Changes to a nanobody modelled against a gammaproteobacterial phosphoesterase

The nanobody covered a surface of the target, a phosphoesterase from Gammaproteobacteria, where hydrophobic strand residues lay beside an acidic loop. All structures and effects on binding described here came from calculation, not experiment.

Target sequence: MKIGLLADTHMPGSIRELWPQVYDAFSGVDHILHAGDLHTLEVVDELGKLAPTIVSRGNGDAGIIDERIEDTWIMEWEGIRLAMIHHFPTPGKKPAEIIEAKIDRLFDRDRPDVIVYGHTHDESIHLHRDVLLVNPGSPTLPKNQSTRRGTIGLLDIEAGHVTASLFQITEGGIADHPVYTPVVRQPAG

Starting nanobody, numbered sequentially along the chain: EVQLVESGGRLVRTGGSLRLSCAASGFTFSNYKMGWFRQAPGKEREVVAAIWLDGGITWHADFVKGRFTISRDNAKNTVYLQMNSLKPEDTAVYYCAAISWGSSARDAEYWGQGTQVTVSS

This is the structural model for those sequences.
């Protein structure tokens, strides 16, 4: 199972149409997860032509009532429990105890295997104990600085393994991320 | 010919339970997101719940969370709405709808004729 990841598109304020390279990269994925800050439903409609698309509500999405948008999503695919939420403390910038306490408060006894989040526009992959934490960053407004080609993510679920990958959007297509190499979460033993 | 046929609507007391069914035919059911909508007299139709193709993703409107549960059986081409802790404000005609999985529920492609639910004090 392949899952396309993006967040913080801020459209149409950032750009009027998402980069074509994103649609090419997400061709053939089984699901698309958008970790919030759409500003318009149009980007959800366009991504929806490729795969079922759901969105975690971001700061700019307040008041939108649409079945594809919820504050927190929890799902189970191929035995993997996946959560998506817009706001989550950044691993490495916050102590592990704060990350763990946030997981416990949000999910209690339904601890996820993977959390997808956004908000910061700072892409990252971290394996926090047994939880894979992925921020795909923004494809359109990287680092919340200027409108330019940013990043997207991909999850690959196979045989109980989850691989998270980040990609840089380039003029010519999609390239491996210069800093974040793929991270594998192995099945519990 | 596409058909969506709702059933199970009836009169029920406050605090009661009810299960709605919607039998689908004339299209590939497993390729569609399914939804339940309701319309009370003098009000606009509103989305109540939605369920994606294999049932792995569900959504419920805030006014029914914890009380209603959408489910589907793709082998029987049927979508269900289990309604618990019913209140008088749940009184409405309930509609089943089929939505292309890439579309908003508001742009549903096929609609049923509806089934009346009445919740008495």
């Amino acid at each position: 199972m392949k899952i396309g990841l993006l967040a913080d598109t801020h459209m149409p304020g950032s750009i009027r149409e998402l980069w074509p390279q994103v649609y090419d990269a997400f061709s053939g994925v089984d699901h698309i997860l958008h970790a919030g800050d759409l500003h318009t439903l149009e980007v959800v409609d366009e991504l929806g032509k490729l795969a079922p698309t759901i969105v975690s509500r971001g700061n700019g999405d307040a008041g939108i009532i649409d079945e594809r948008i919820e504050d927190t999503w929890i799902m189970e695919w191929e035995g993997i429990r996946l959560a998506m939420i817009h706001h989550f403390p950044t691993p490495g910038k916050k102590p592990a105890e704060i990350i763990e306490a946030k997981i416990d408060r949000l999910f209690d006894r339904d601890r996820p295997d993977v959390i997808v989040y956004g908000h910061t526009h700072d892409e990252s992959i971290h394996l926090h104990r047994d939880v894979l934490l992925v921020n795909p960053g923004s494809p359109t407004l990287p680092k919340n600085q200027s409108t330019r080609r940013g990043t997207i993510g991909l999850l690959d679920i196979e045989a109980g393994h989850v691989t998270a990958s980040l990609f840089q959007i380039t003029e010519g297509g999609i390239a491996d991320h210069p800093v974040y190499t793929p991270v594998v979460r192995q099945p519990a033993g | 010919e596409v058909q969506l046929v709702e059933s199970g609507g009836r009169l029920v007391r406050t605090g009661g339970s009810l299960r709605l069914s919607c039998a689908a035919s004339g299209f590939t059911f497993s390729n569609y997101k399914m939804g339940w909508f309701r319309q009370a007299p003098g009000k606009e139709r509103e989305v109540v719940a939605a369920i994606w193709l294999d049932g792995g993703i569900t959504w419920h409107a805030d006014f029914v969370k914890g009380r209603f549960t959408i489910s589907r059986d793709n082998a029987k081409n049927t979508v269900y709405l289990q309604m618990n802790s019913l209140k008088p404000e749940d009184t409405a005609v309930y509609y089943c709808a089929a939505i292309s999985w890439g579309s908003s529920a508001r742009d549903a492609e096929y609609w049923g004729q509806g089934t009346q639910v009445t919740v008495s004090s």

At the acidic loop, binder Lys33 and Lys65 formed salt bridges with target Glu67 and Glu70, respectively. The binder's CDR2 spanned this loop and the strands, while CDR3 reached target Glu67 and Pro52.

In I57T+A105V, the changes replaced binder Ile57, which lay against target Ile54, Trp73 and Trp77, and binder Ala105, which touched target Glu67 and formed a backbone hydrogen bond to it. The mutant underperformed the start in silico. Val105 kept both interactions, but Thr57 retained only Trp73. Lost hydrophobic contact may have outweighed new links from binder Trp52 to target Trp73 and binder Asp54 to target Trp77.

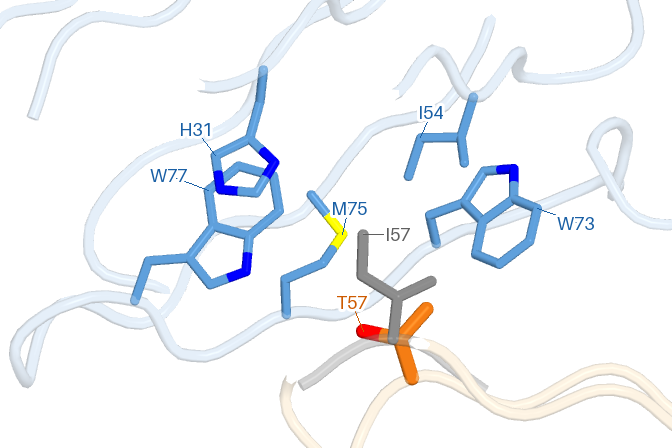
I57T is shown with the old side chain gray, the new one orange, and target residues including Ile54, Trp73 and Trp77 blue. Throughout, dashed lines are the polar contacts of just the one model drawn; the text goes by what most predictions agree on, which may be fewer bonds.

G56N+A105G altered binder Gly56, which grazed target Met75, and binder Ala105 beside target Glu67. The calculation disfavored the pair. Asn56 only brushed target Glu76 and Trp77, Gly105 kept just its hydrogen bond, and binder Ile57 lost target Ile54. Thinner packing was a plausible cause, although binder Lys33 gained packing against Glu67.

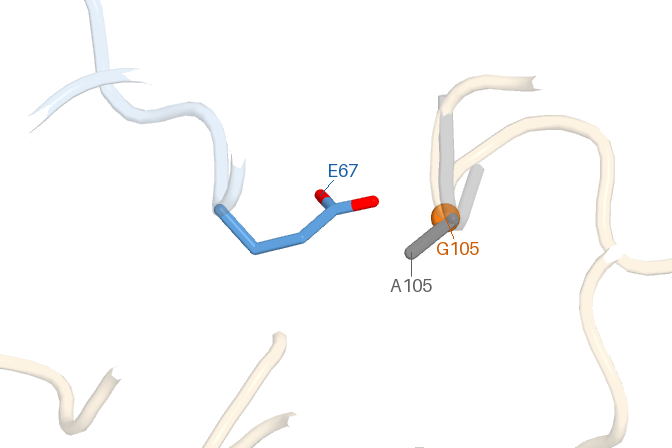
A105G is shown with target Glu67.

S103R+S104T enlarged two CDR3 serines that lightly touched target Glu67 and Arg68, with Ser104 also near target Asp66. This mutant was strongly disfavored. No reliable binding position emerged, perhaps because there was little room beside the loop.

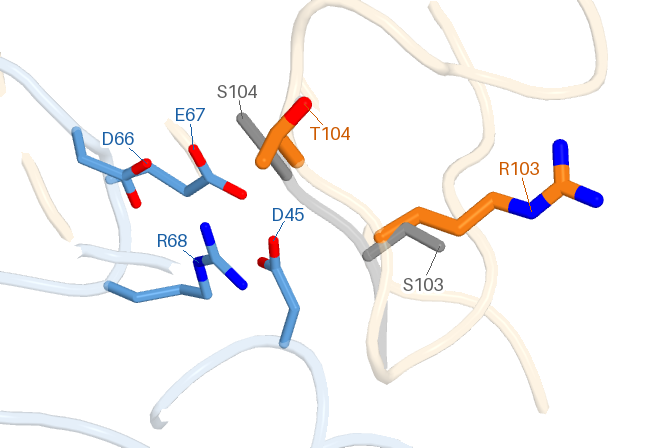
S103R+S104T is shown with target Asp45, Asp66, Glu67 and Arg68.

A50V+S103L+S104E changed the same serines and binder Ala50, which rested against target Glu67. It fell far below the start in silico, and its placement was uncertain. Crowding, or a negative charge beside the acidic loop, could have been responsible.

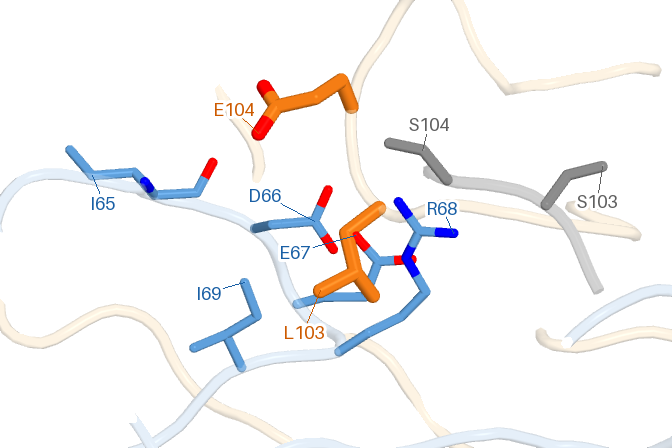
S103L+S104E is overlaid on the earlier design's pose, near target Asp66, Glu67 and Arg68.

W101V+S103T+A105G replaced binder Trp101, which covered target Leu50, Ala51 and Pro52, along with binder Ser103 and Ala105 at the acidic loop. The calculation heavily disfavored it. Without a dependable complex, no contacts were available to explain the loss.

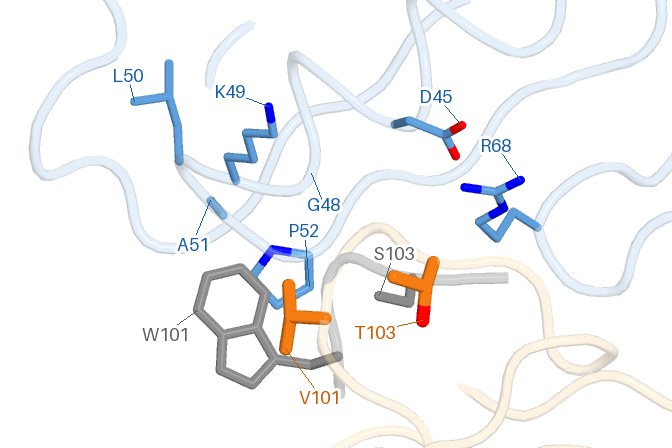
W101V+S103T is shown with target residues including Leu50, Ala51, Pro52 and Arg68.

W59Y altered only binder Trp59, which contacted target Asp66, Glu67 and Trp73. The mutant underperformed in silico. Tyr59 touched target Glu67 and Glu70 but neither Asp66 nor Trp73, suggesting that the larger indole ring was needed to span loop and strand.

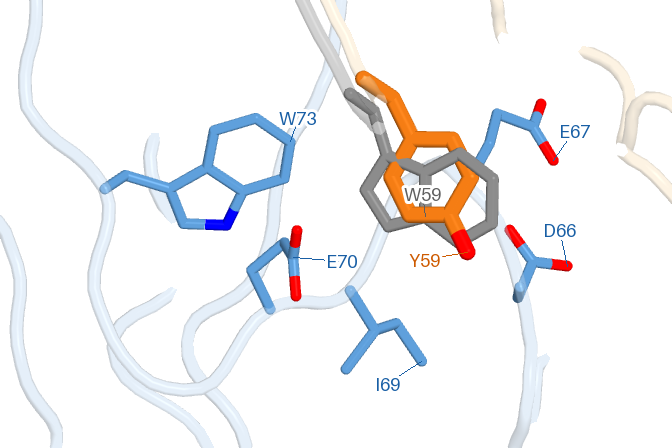
W59Y is shown with target Asp66, Glu67, Glu70 and Trp73.

G56V+R106K changed binder Gly56, near target Met75, and binder Arg106, which had no lasting target contact. The calculation favored it over the start, and both changes were carried forward. Val56 packed against target Met75 and Trp77, and binder Asp54 gained a hydrogen bond to Trp77. Since Lys106 remained unengaged, the added hydrophobic contact was the likelier cause, though neither change was tested alone.

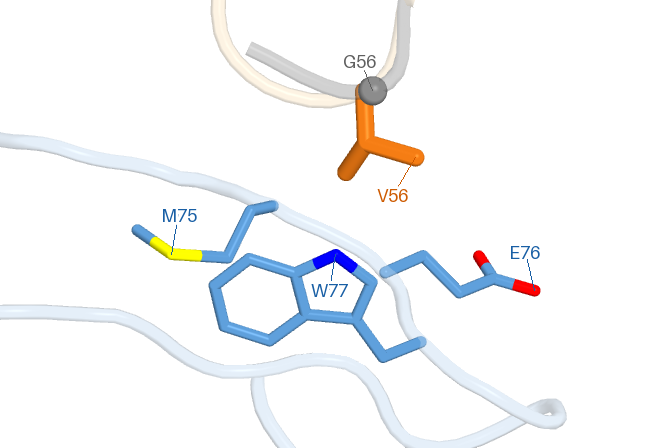
G56V is shown with target Met75, Glu76 and Trp77.

W52R+V56L replaced binder Trp52, which lay against target Ile54, Glu67 and Arg68, and the new Val56 on target Met75 and Trp77. It greatly underperformed the best design so far in silico and could not be placed reliably. Arginine may have sacrificed aromatic packing while bringing a like charge toward Arg68.

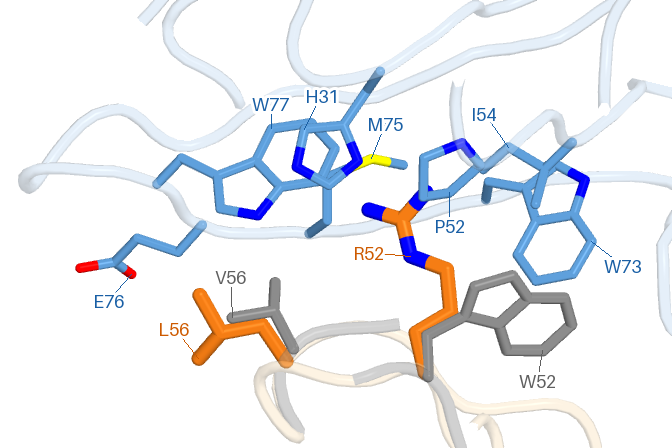
W52R+V56L is overlaid on the earlier design's pose, near target Ile54, Trp73, Met75 and Trp77.

W59Y+S103R+A105S changed binder Trp59, Ser103 and Ala105, all neighbors of target Glu67. The combination was strongly disfavored by the calculation, leaving no trustworthy binding geometry. W59Y alone had cost less, so the CDR3 changes probably contributed.

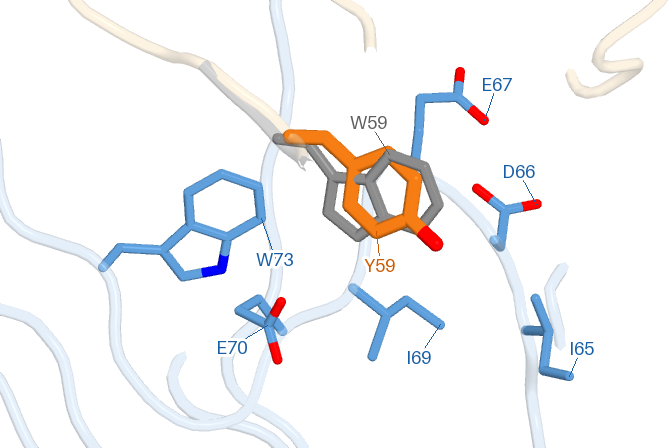
W59Y is overlaid on the earlier design's pose, near target Asp66, Glu67, Glu70 and Trp73.

V56M+I57M+S104Y replaced binder Val56 and Ile57 on the target's hydrophobic strands, and binder Ser104, then hydrogen-bonded to target Asp66. In silico it underperformed by a wide margin, with no well-defined complex. Flexible methionines or a bulky ring beside the loop may have disturbed the fit.

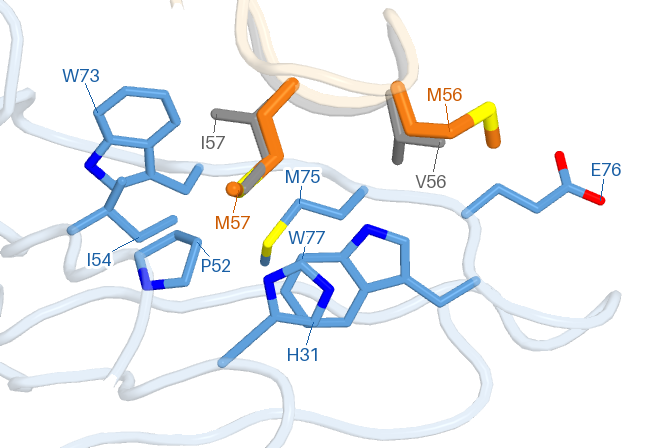
V56M+I57M is shown with target Ile54, Trp73, Met75 and Trp77.

S103G removed the side chain of binder Ser103, which skimmed target Glu67 and Arg68. The calculation was essentially indifferent, and the change was not kept. Gly103 made the same faint contacts, while binder Trp101 lost one it had acquired with target Lys49. The serine hydroxyl appeared dispensable.

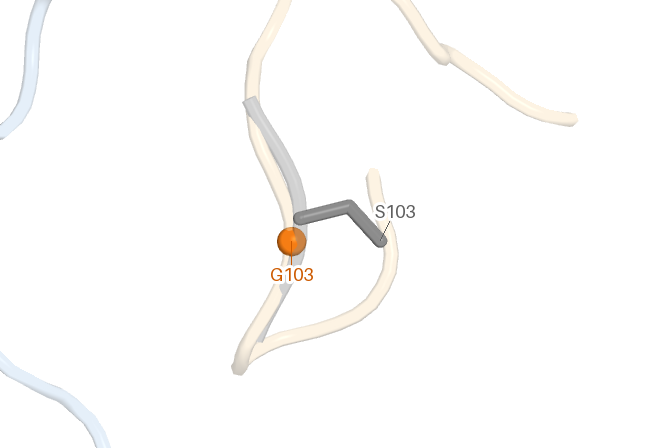
S103G is shown with no target residue close enough to draw.

T58R changed binder Thr58, which had only glancing contact with target Trp73. This mutant outperformed the best design so far in silico and replaced it. Arg58 touched Trp73 just as lightly, so the contacts did not explain the gain. Longer-range attraction to the acidic surface was one possibility.

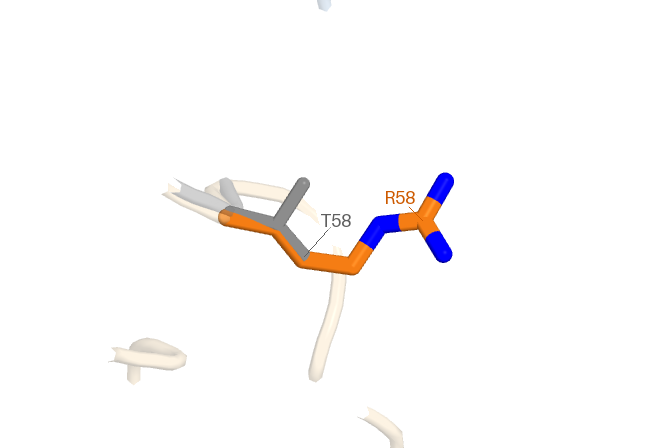
T58R is shown with no target residue close enough to draw.

V56Y put a ring in place of binder Val56, which sat against target Met75 and Trp77. It was disfavored by the calculation. Tyr56 kept Trp77 but lost Met75, suggesting that compact valine fitted the pair better.

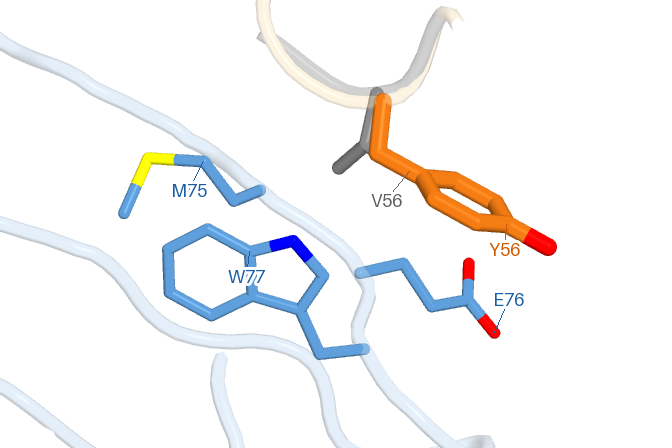
V56Y is shown with target Met75, Glu76 and Trp77.

V56L+R58K+S104N altered the same valine, binder Arg58 near target Trp73, and binder Ser104 at the edge of the acidic loop. The calculation sharply disfavored it and gave no credible placement. Like every other mutant that enlarged Ser104, it may have crowded the loop, although Leu56 had also appeared in an earlier large loss.

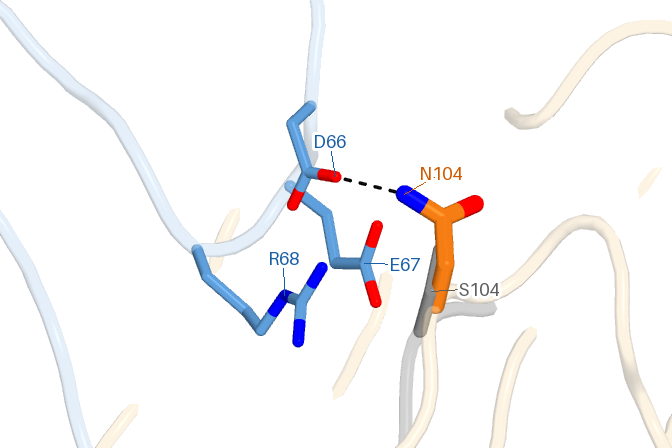
S104N is shown with target Asp66, Glu67 and Arg68.

I57L+W101A+S103G changed binder Ile57 on target Ile54, Trp73 and Trp77, binder Trp101 on target Lys49 through Pro52, and binder Ser103 near target Glu67 and Arg68. It outperformed the best design so far in silico, and all three changes were kept. Leu57 added target Met75 to its partners, whereas Ala101 only grazed Pro52 and Gly103 stayed peripheral. Binder Trp52 gained target Trp73, and binder Asp62 no longer sat near the like charge of target Glu70. Fuller strand packing and less repulsion may have compensated for the lost tryptophan.

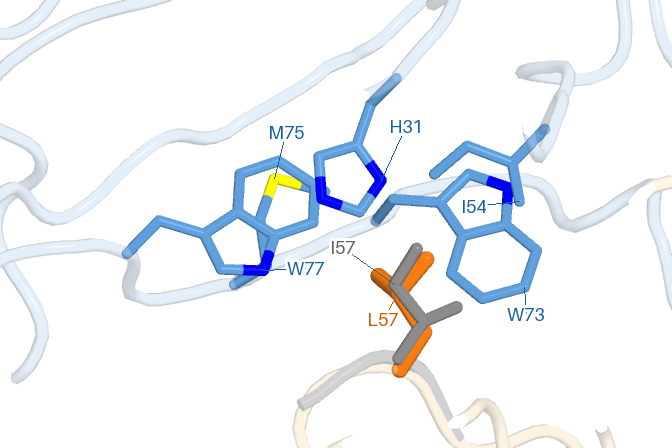
I57L is shown with target Ile54, Trp73, Met75 and Trp77.

The best design overall carried G56V+I57L+T58R+W101A+S103G+R106K. It far outperformed the start in silico, and its interface was predicted with confidence.

Final sequence: EVQLVESGGRLVRTGGSLRLSCAASGFTFSNYKMGWFRQAPGKEREVVAAIWLDGVLRWHADFVKGRFTISRDNAKNTVYLQMNSLKPEDTAVYYCAAISAGGSAKDAEYWGQGTQVTVSS

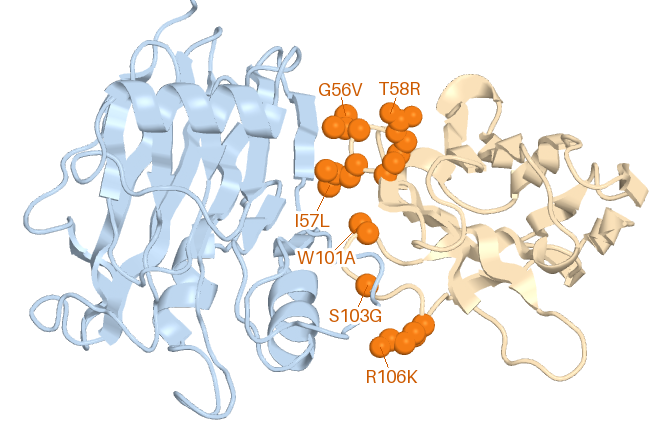
The final complex is shown with the target pale blue, the binder pale orange, and side chains that differ from the start as orange spheres.

Taken together, the predictions favored aliphatic side chains on the target strands, with valine at binder position 56 and leucine at 57 covering Ile54, Trp73, Met75 and Trp77. They favored tryptophans at binder positions 52 and 59 to bridge strands and acidic loop, and arginine at 58. Binder Lys33 and Lys65, never varied, supplied salt bridges to target Glu67 and Glu70, while the small binder residues Ala50 and Ala105 fitted against Glu67. A large ring at binder position 101 was not required. The predictions disfavored tyrosine at 56 or 59 and, on evidence from combined changes only, polar residues at 56 or 57, arginine at 52, and anything tried that was larger than serine at 103 or 104.